Mutating a nanobody against a bacterial DUF86 domain-containing protein

Target sequence: MGFVCGCASVCCGRLCVSSRDWIHWVRDILEAIGDIQEYTQGLDPDTFASNKRTLHAVVYCLIVIGEAERHIPEDVKARHPDAPWHSMRGMRNFLVHEYPWVSPSVIWETATKNLPPLVEPLQRMIEAEA

Starting nanobody sequence: QVQLVESGGGPVEAGGSLRLSCAASGRISKNYDIAWFRQAPGKEREFLSVLFALLNTTSIADSVKGRFTMSRDPAKITVYLQMNGLKPEDTAVYYCAAIIFSDDDDVTNAKAYNDWGQGTQVTVSS

Modelled complex:
């Protein structure tokens, strides 16, 4: 069974009842990372820093990642230590409180260097639990 | 399953400086948020600073702001605590601690941290 939905494909509102409800939160994290990659495509640190619209969009995605993490059960996270769970939530909490003072270079590094390596472990997590 | 080893402690005269190191090892050690705490004799562990893995940023306690700074080796999973202007009241055992998941959002709470080093003694004289 590729996806654990009895009526369709993925569980993200595709009318399935599953003890795997948390999987859609992991997919939300992956989608946010993908959106960030799209938003930063073709940019460099200087053009990113001067593009306020793109900067705000990336920050929103970073906050989405941390908010999604909050909904994943602790026992699930304990089985998958390949992802920096606490740091995802910490990132959201930090940005919500400190955003006006966070330099664009910090956001750029997070978006382009620290997040992409999370894609493979999170995909494996879905495949292992699906 | 992160292993943490502190080093760099020792005796130092008041006004001096020390740089502590925390080497984190283990399969997934780069995913951990890492913090420095200290414990003076007869006191509870005091939060000093934390480095967030994803944002690669630090938060530092007001009591040591301006004197202590935290950093990380970009090529290794080693974090540092640079301590300047040391005072006799800085005498303590210094610990690094690590966390990857917790239901406690308060990073200053020692109970939130799952893994601890054995500590390194800092003694500030005169």
């Amino acid at each position: 069974m590729g996806f654990v939905c009895g009526c369709a494909s993925v569980c993200c509102g595709r009318l399935c009842v599953s003890s795997r409800d948390w999987i859609h939160w992991v997919r939300d994290i992956l989608e946010a990372i993908g959106d960030i990659q799209e938003y930063t495509q073709g940019l460099d640190p200087d053009t990113f820093a001067s593009n306020k619209r793109t900067l705000h969009a990336v920050v929103y995605c970073l906050i989405v990642i941390g908010e999604a993490e909050r909904h994943i059960p602790e026992d699930v996270k304990a089985r998958h230590p390949d992802a920096p769970w606490h740091s995802m939530r910490g990132m959201r909490n930090f940005l919500v409180h400190e955003y006006p003072w966070v330099s664009p270079s910090v956001i750029w590094e997070t978006a382009t260097k620290n997040l992409p390596p999370l894609v493979e472990p999170l995909q494996r997590m879905i495949e292992a639990e699906a | 399953q992160v292993q943490l080893v502190e080093s760099g402690g020792g005796p130092v005269e008041a006004g001096g400086s020390l740089r502590l190191s925390c080497a984190a090892s283990g399969r997934i050690s780069k995913n951990y948020d890492i913090a420095w705490f200290r414990q003076a004799p007869g006191k509870e562990r005091e939060f000093l600073s934390v480095l967030f893995a994803l944002l690669n940023t630090t938060s530092i306690a007001d009591s040591v702001k301006g004197r202590f700074t935290m950093s990380r080796d970009p090529a290794k999973i080693t974090v540092y605590l640079q301590m300047n202007g040391l005072k006799p009241e800085d005498t303590a055992v210094y610990y690094c601690a690590a966390i990857i998941f917790s239901d406690d959002d308060d990073v200053t709470n020692a109970k939130a941290y799952n893994d601890w080093g054995q500590g390194t003694q800092v003694t500030v004289s005169s």

The site on this DUF86 protein was mostly helical, including Glu74 to Ala78, Trp85 to Leu95 and Val106 to Leu118, with a loop from Pro81 to Pro84. Numbering runs sequentially along each chain and follows no antibody scheme. All structures and effects were computed, and none was measured experimentally.

Step 1. L54Y replaced a CDR2 leucine that nestled among the target's Pro84, Ser87, Met88, Met91, Asn114 and Leu115, its backbone hydrogen-bonding to Ser87, Thr110 and Asn114. The mutation was predicted to be very harmful and was dropped. No reliable binding arrangement emerged, perhaps because tyrosine was too large and rigid for this pocket.

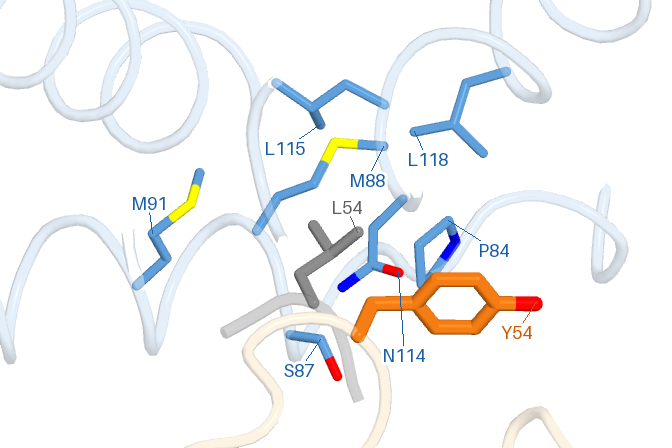
L54Y near target Met88, Met91 and Leu115, with the old side chain gray, the new one orange and target residues blue. Only one of the repeated predictions is pictured each time, with dashes for its possible hydrogen bonds; the description keeps to bonds found in a majority of the models.

Step 2. L55E and T57N were made together in CDR2, where Leu55 lay against target Met91, Phe94, Leu95, Val106 and Thr110, and Thr57 against Val106. Predicted to be severely harmful, the pair was discarded. The nanobody could not be placed with confidence. Charged and polar groups probably suited this greasy patch poorly, though neither mutation could be blamed alone.

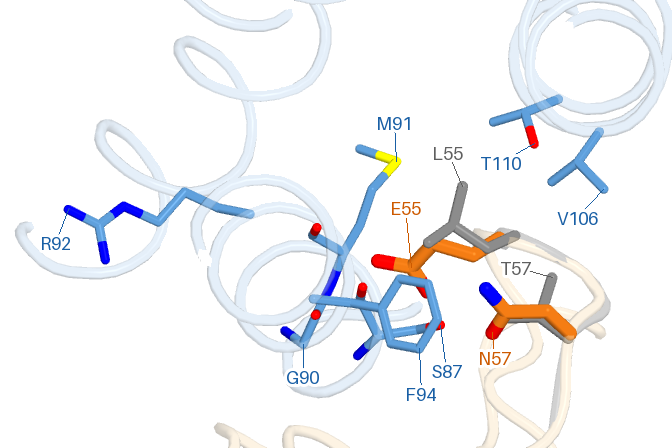
L55E and T57N laid onto the earlier design's pose, near target Met91, Phe94 and Val106.

Step 3. I28M altered a CDR1 residue resting on target Pro81 and Asp82. It was predicted to be harmless but no better, so isoleucine stayed. Methionine touched only Asp82, while binder Ile100 traded target Pro81 for Pro84 and binder Lys76 gained a hydrogen bond to target Asn114. These small shifts may have balanced out.

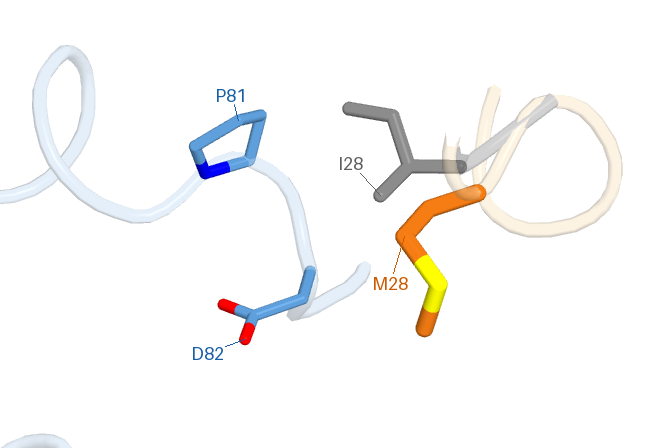
I28M beside target Pro81 and Asp82.

Step 4. F101G removed a CDR3 ring that leaned on target Lys77 and Ala78. The prediction was that this was harmful, and it was rejected. Glycine only grazed the target's Glu74 and His86, and binder Ile100 lost its backbone hydrogen bond to Trp85. The ring likely both covered the helix and steadied its own loop.

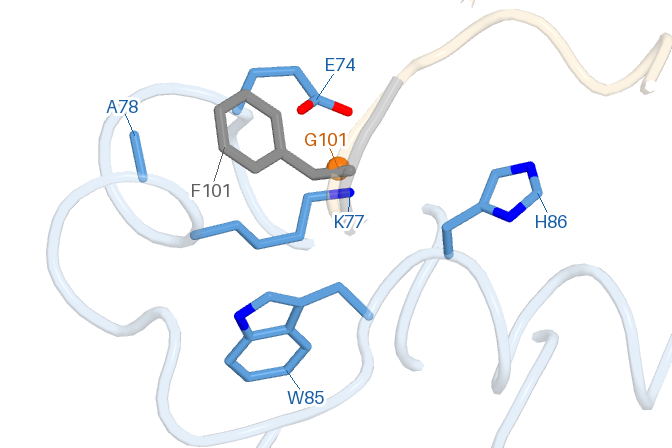
F101G with target Glu74, Lys77, Ala78, Trp85 and His86.

Step 5. D103W replaced a CDR3 aspartate whose backbone hydrogen-bonded to target Glu74, despite their neighboring negative charges. This was predicted to be harmful and was not kept. Tryptophan lay against Glu74, but the hydrogen bond disappeared, a loss that may have outweighed any relief from repulsion.

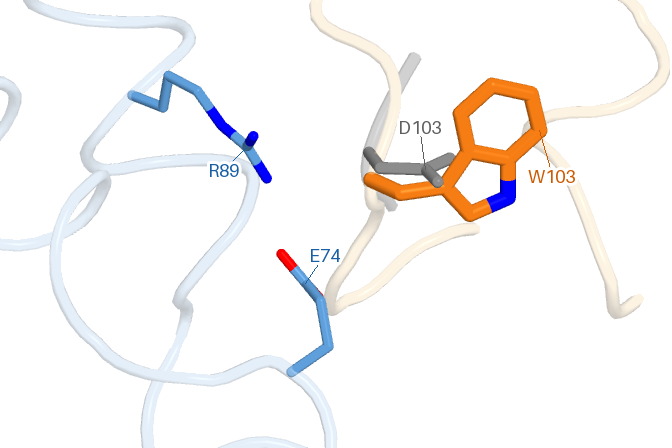
D103W near target Glu74 and Arg89.

Step 6. T57I and D105W changed the CDR2 threonine touching target Val106 and a CDR3 aspartate salt-bridged to target Arg89. Together they were predicted to be neutral, and neither was retained. Ile57 reached Phe94 as well as Val106, Trp105 covered His86 and Arg89, and binder Ile100 exchanged Pro81 for Ala83 and Pro84. The added packing possibly offset losing the salt bridge and the backbone hydrogen bonds from binder Ser102 to Arg89 and binder Asp103 to Glu74.

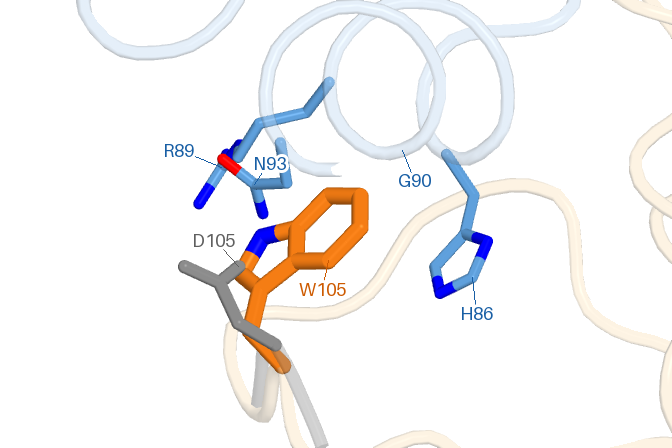
D105W near target His86 and Arg89.

Step 7. T57V, alone, swapped a hydroxyl for a methyl on the residue touching target Val106. It was predicted to be helpful and entered the working design. Valine contacted target Phe94 instead, while binder Ile100 lost touch with Pro81. A fully nonpolar side chain of similar shape probably suited the aromatic ring better.

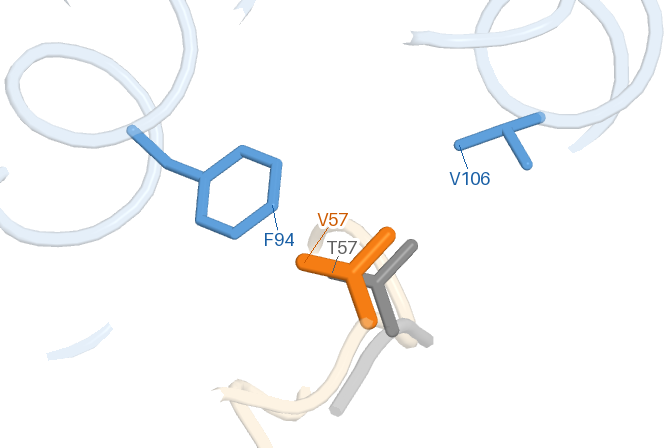
T57V with target Phe94 and Val106.

Step 8. L54G stripped away the side chain that sat among target Pro84, Met88, Met91 and Leu115. The predicted effect was very harmful, so leucine remained. The nanobody bound in a different orientation, with Gly54 keeping only the backbone hydrogen bond to target Ser87. Filling the pocket apparently helped hold the whole binder in position.

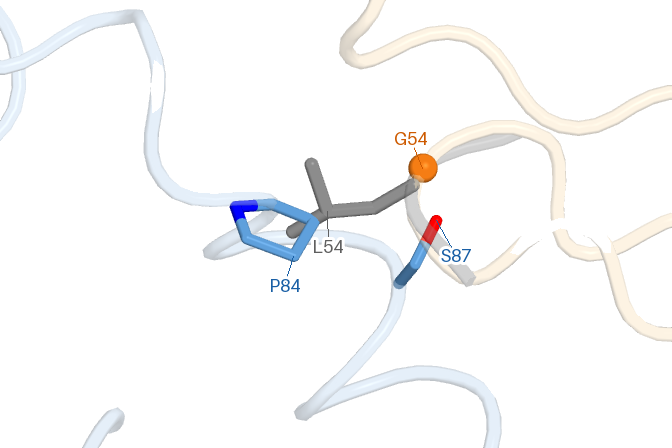
L54G near target Pro84 and Ser87, with the old binder laid onto the new pose.

Step 9. A53K in CDR2 and I100L in CDR3 altered residues that bound through their backbones, Ala53 to target Ser87 and Ile100 to target Trp85 and His86. The combination was predicted to be helpful, and both joined Val57 in the working design. Lys53 kept the Ser87 bond, while Leu100 kept the His86 bond, lost the one to Trp85 and settled against Pro81 and Trp85. Binder Asn31 gained contacts along target Pro81 to Ala83, although binder Ile28 left Asp82 and binder Phe101 left Trp85. A closer fit around the target's loop might explain the gain, but neither mutation was tested separately.

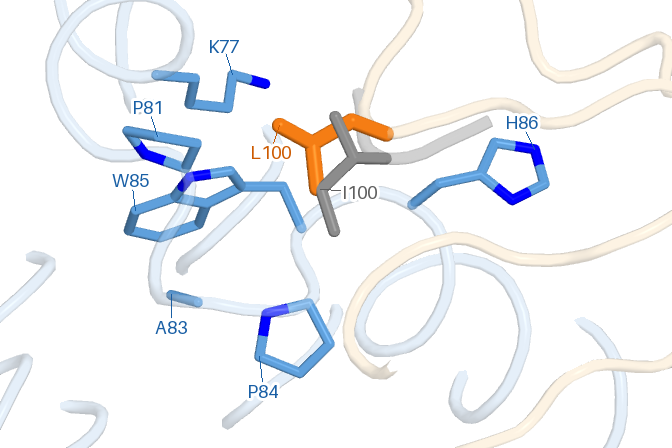
I100L among target Pro81, Pro84, Trp85 and His86.

Step 10. I28N was paired with A110P. Binder Ile28 now touched only target Pro81, and binder Ala110, in CDR3, had no lasting contact. Predicted to be harmless without adding anything, both were set aside. Asn28 met Pro81 and Asp82 and Pro110 stayed clear of the target, suggesting that little depended on either side chain.

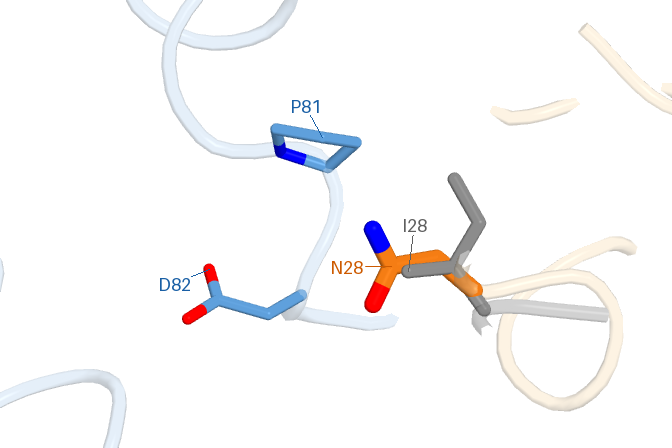
I28N beside target Pro81 and Asp82.

Step 11. T58A changed a CDR2 residue that just brushed target Phe94, and S102T a CDR3 residue whose backbone hydrogen-bonded to target Arg89. The prediction was neutral, leaving the working design unchanged. Both contacts persisted, presumably because one was marginal and the other relied on the main chain.

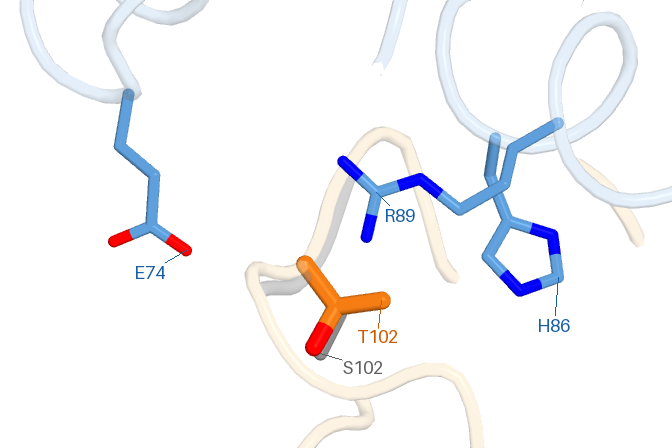
S102T near target Glu74, His86 and Arg89.

Step 12. T58V made the threonine at the fringe of target Phe94 nonpolar. It was predicted to be harmless, with no benefit, and was not adopted. Valine still only skimmed the ring, probably from too far away to repeat the effect seen at binder position 57.

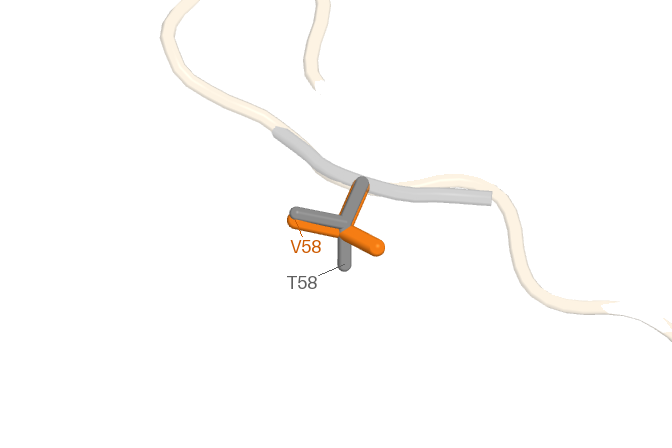
T58V, with no target residue close enough to be drawn.

Step 13. K53L replaced the CDR2 lysine whose backbone hydrogen-bonded to target Ser87. The mutation was predicted to be highly harmful, and lysine was kept. Leu53 made no stable contact, and binder Phe52 lost target His86. Since alanine and lysine both supported the bond, branched leucine may have distorted the loop, though the contacts did not show how.

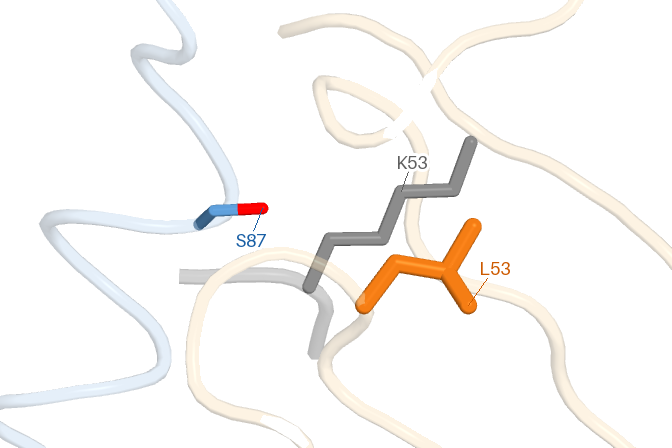
K53L beside target Ser87.

Step 14. L54E put a carboxylate in place of the leucine enclosed by target Pro84, Met88, Met91, Leu115 and, by now, Leu118. Predicted to be very harmful, it was abandoned. No dependable complex was obtained, likely because burying a charge among nonpolar side chains is costly.

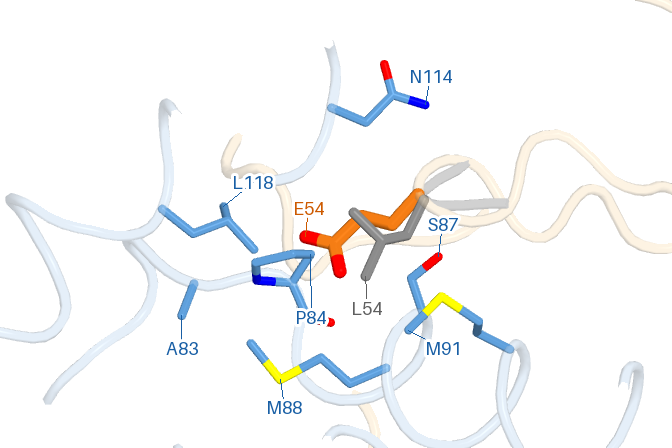
L54E laid onto the earlier design's pose, near target Met88, Met91 and Leu118.

Step 15. I28M was tried in the current working design, where isoleucine touched target Pro81 alone. The result was predicted to be neutral, and isoleucine stayed. Methionine added target Asp82 while binder Leu54 lost Pro84, changes that were apparently too small to matter.

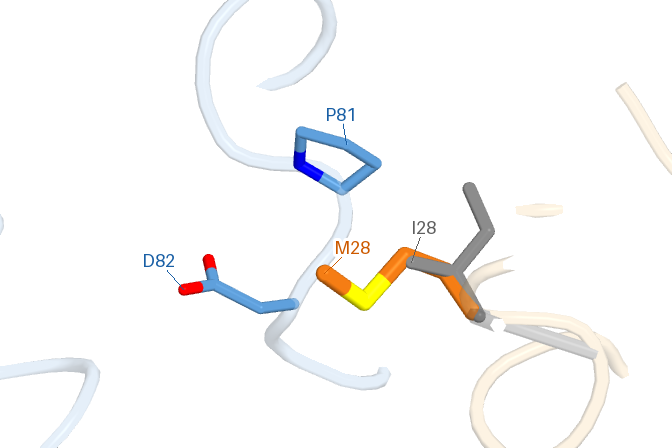
I28M with target Pro81 and Asp82.

Step 16. I28V shortened the same side chain on target Pro81. This was predicted to be harmless but no improvement, and was not carried forward. Valine kept the contact, consistent with an undemanding position at the interface's edge.

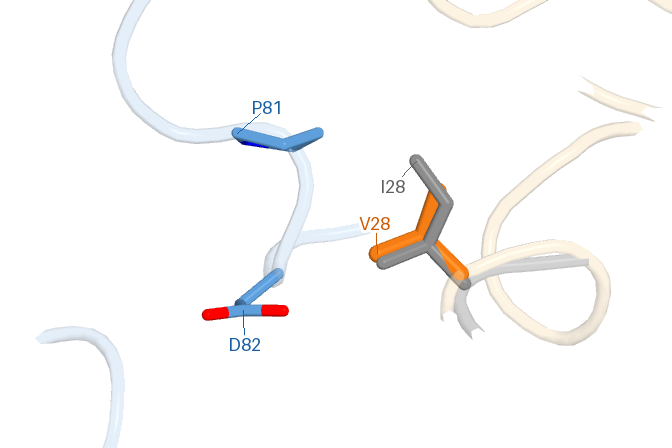
I28V beside target Pro81 and Asp82.

The best design was the one from step 9, carrying A53K, T57V and I100L. It was predicted to be far better than the start, with a confidently modelled interface.

Final nanobody sequence: QVQLVESGGGPVEAGGSLRLSCAASGRISKNYDIAWFRQAPGKEREFLSVLFKLLNVTSIADSVKGRFTMSRDPAKITVYLQMNGLKPEDTAVYYCAAILFSDDDDVTNAKAYNDWGQGTQVTVSS

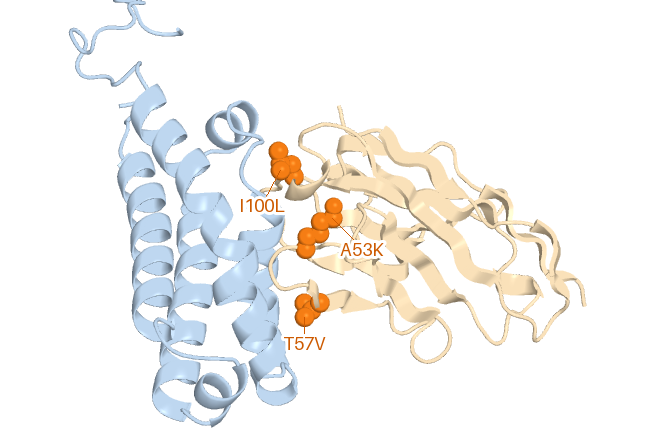
The whole final complex, with the target pale blue, the binder pale orange and side chains that differ from the start as orange spheres.

Above all, the predictions favored leucine at binder position 54, filling the target pocket around Met88, Met91 and Leu115; tyrosine, glycine and glutamate each did far worse. Beside it, they favored nonpolar cover for the target's Phe94 patch, supplied by binder Leu55 and Val57. In CDR3 they favored Phe101 over glycine against target Lys77 and Ala78, and Leu100, introduced with Lys53, fitted against Pro81 and Trp85.

The favored design also kept backbone hydrogen bonds from binder positions 53, 100, 102 and 103 to target Ser87, His86, Arg89 and Glu74, respectively. Its polar side chains paired binder Asp33 with His86 and Ser87, Arg27 with Asp82 and Asp105 with Arg89, though none was tested alone. Binder positions 28 and 58 appeared tolerant. The predictions argued against disturbing the pocket leucine, making positions 55 and 57 more polar together, and placing leucine at 53 or tryptophan at 103.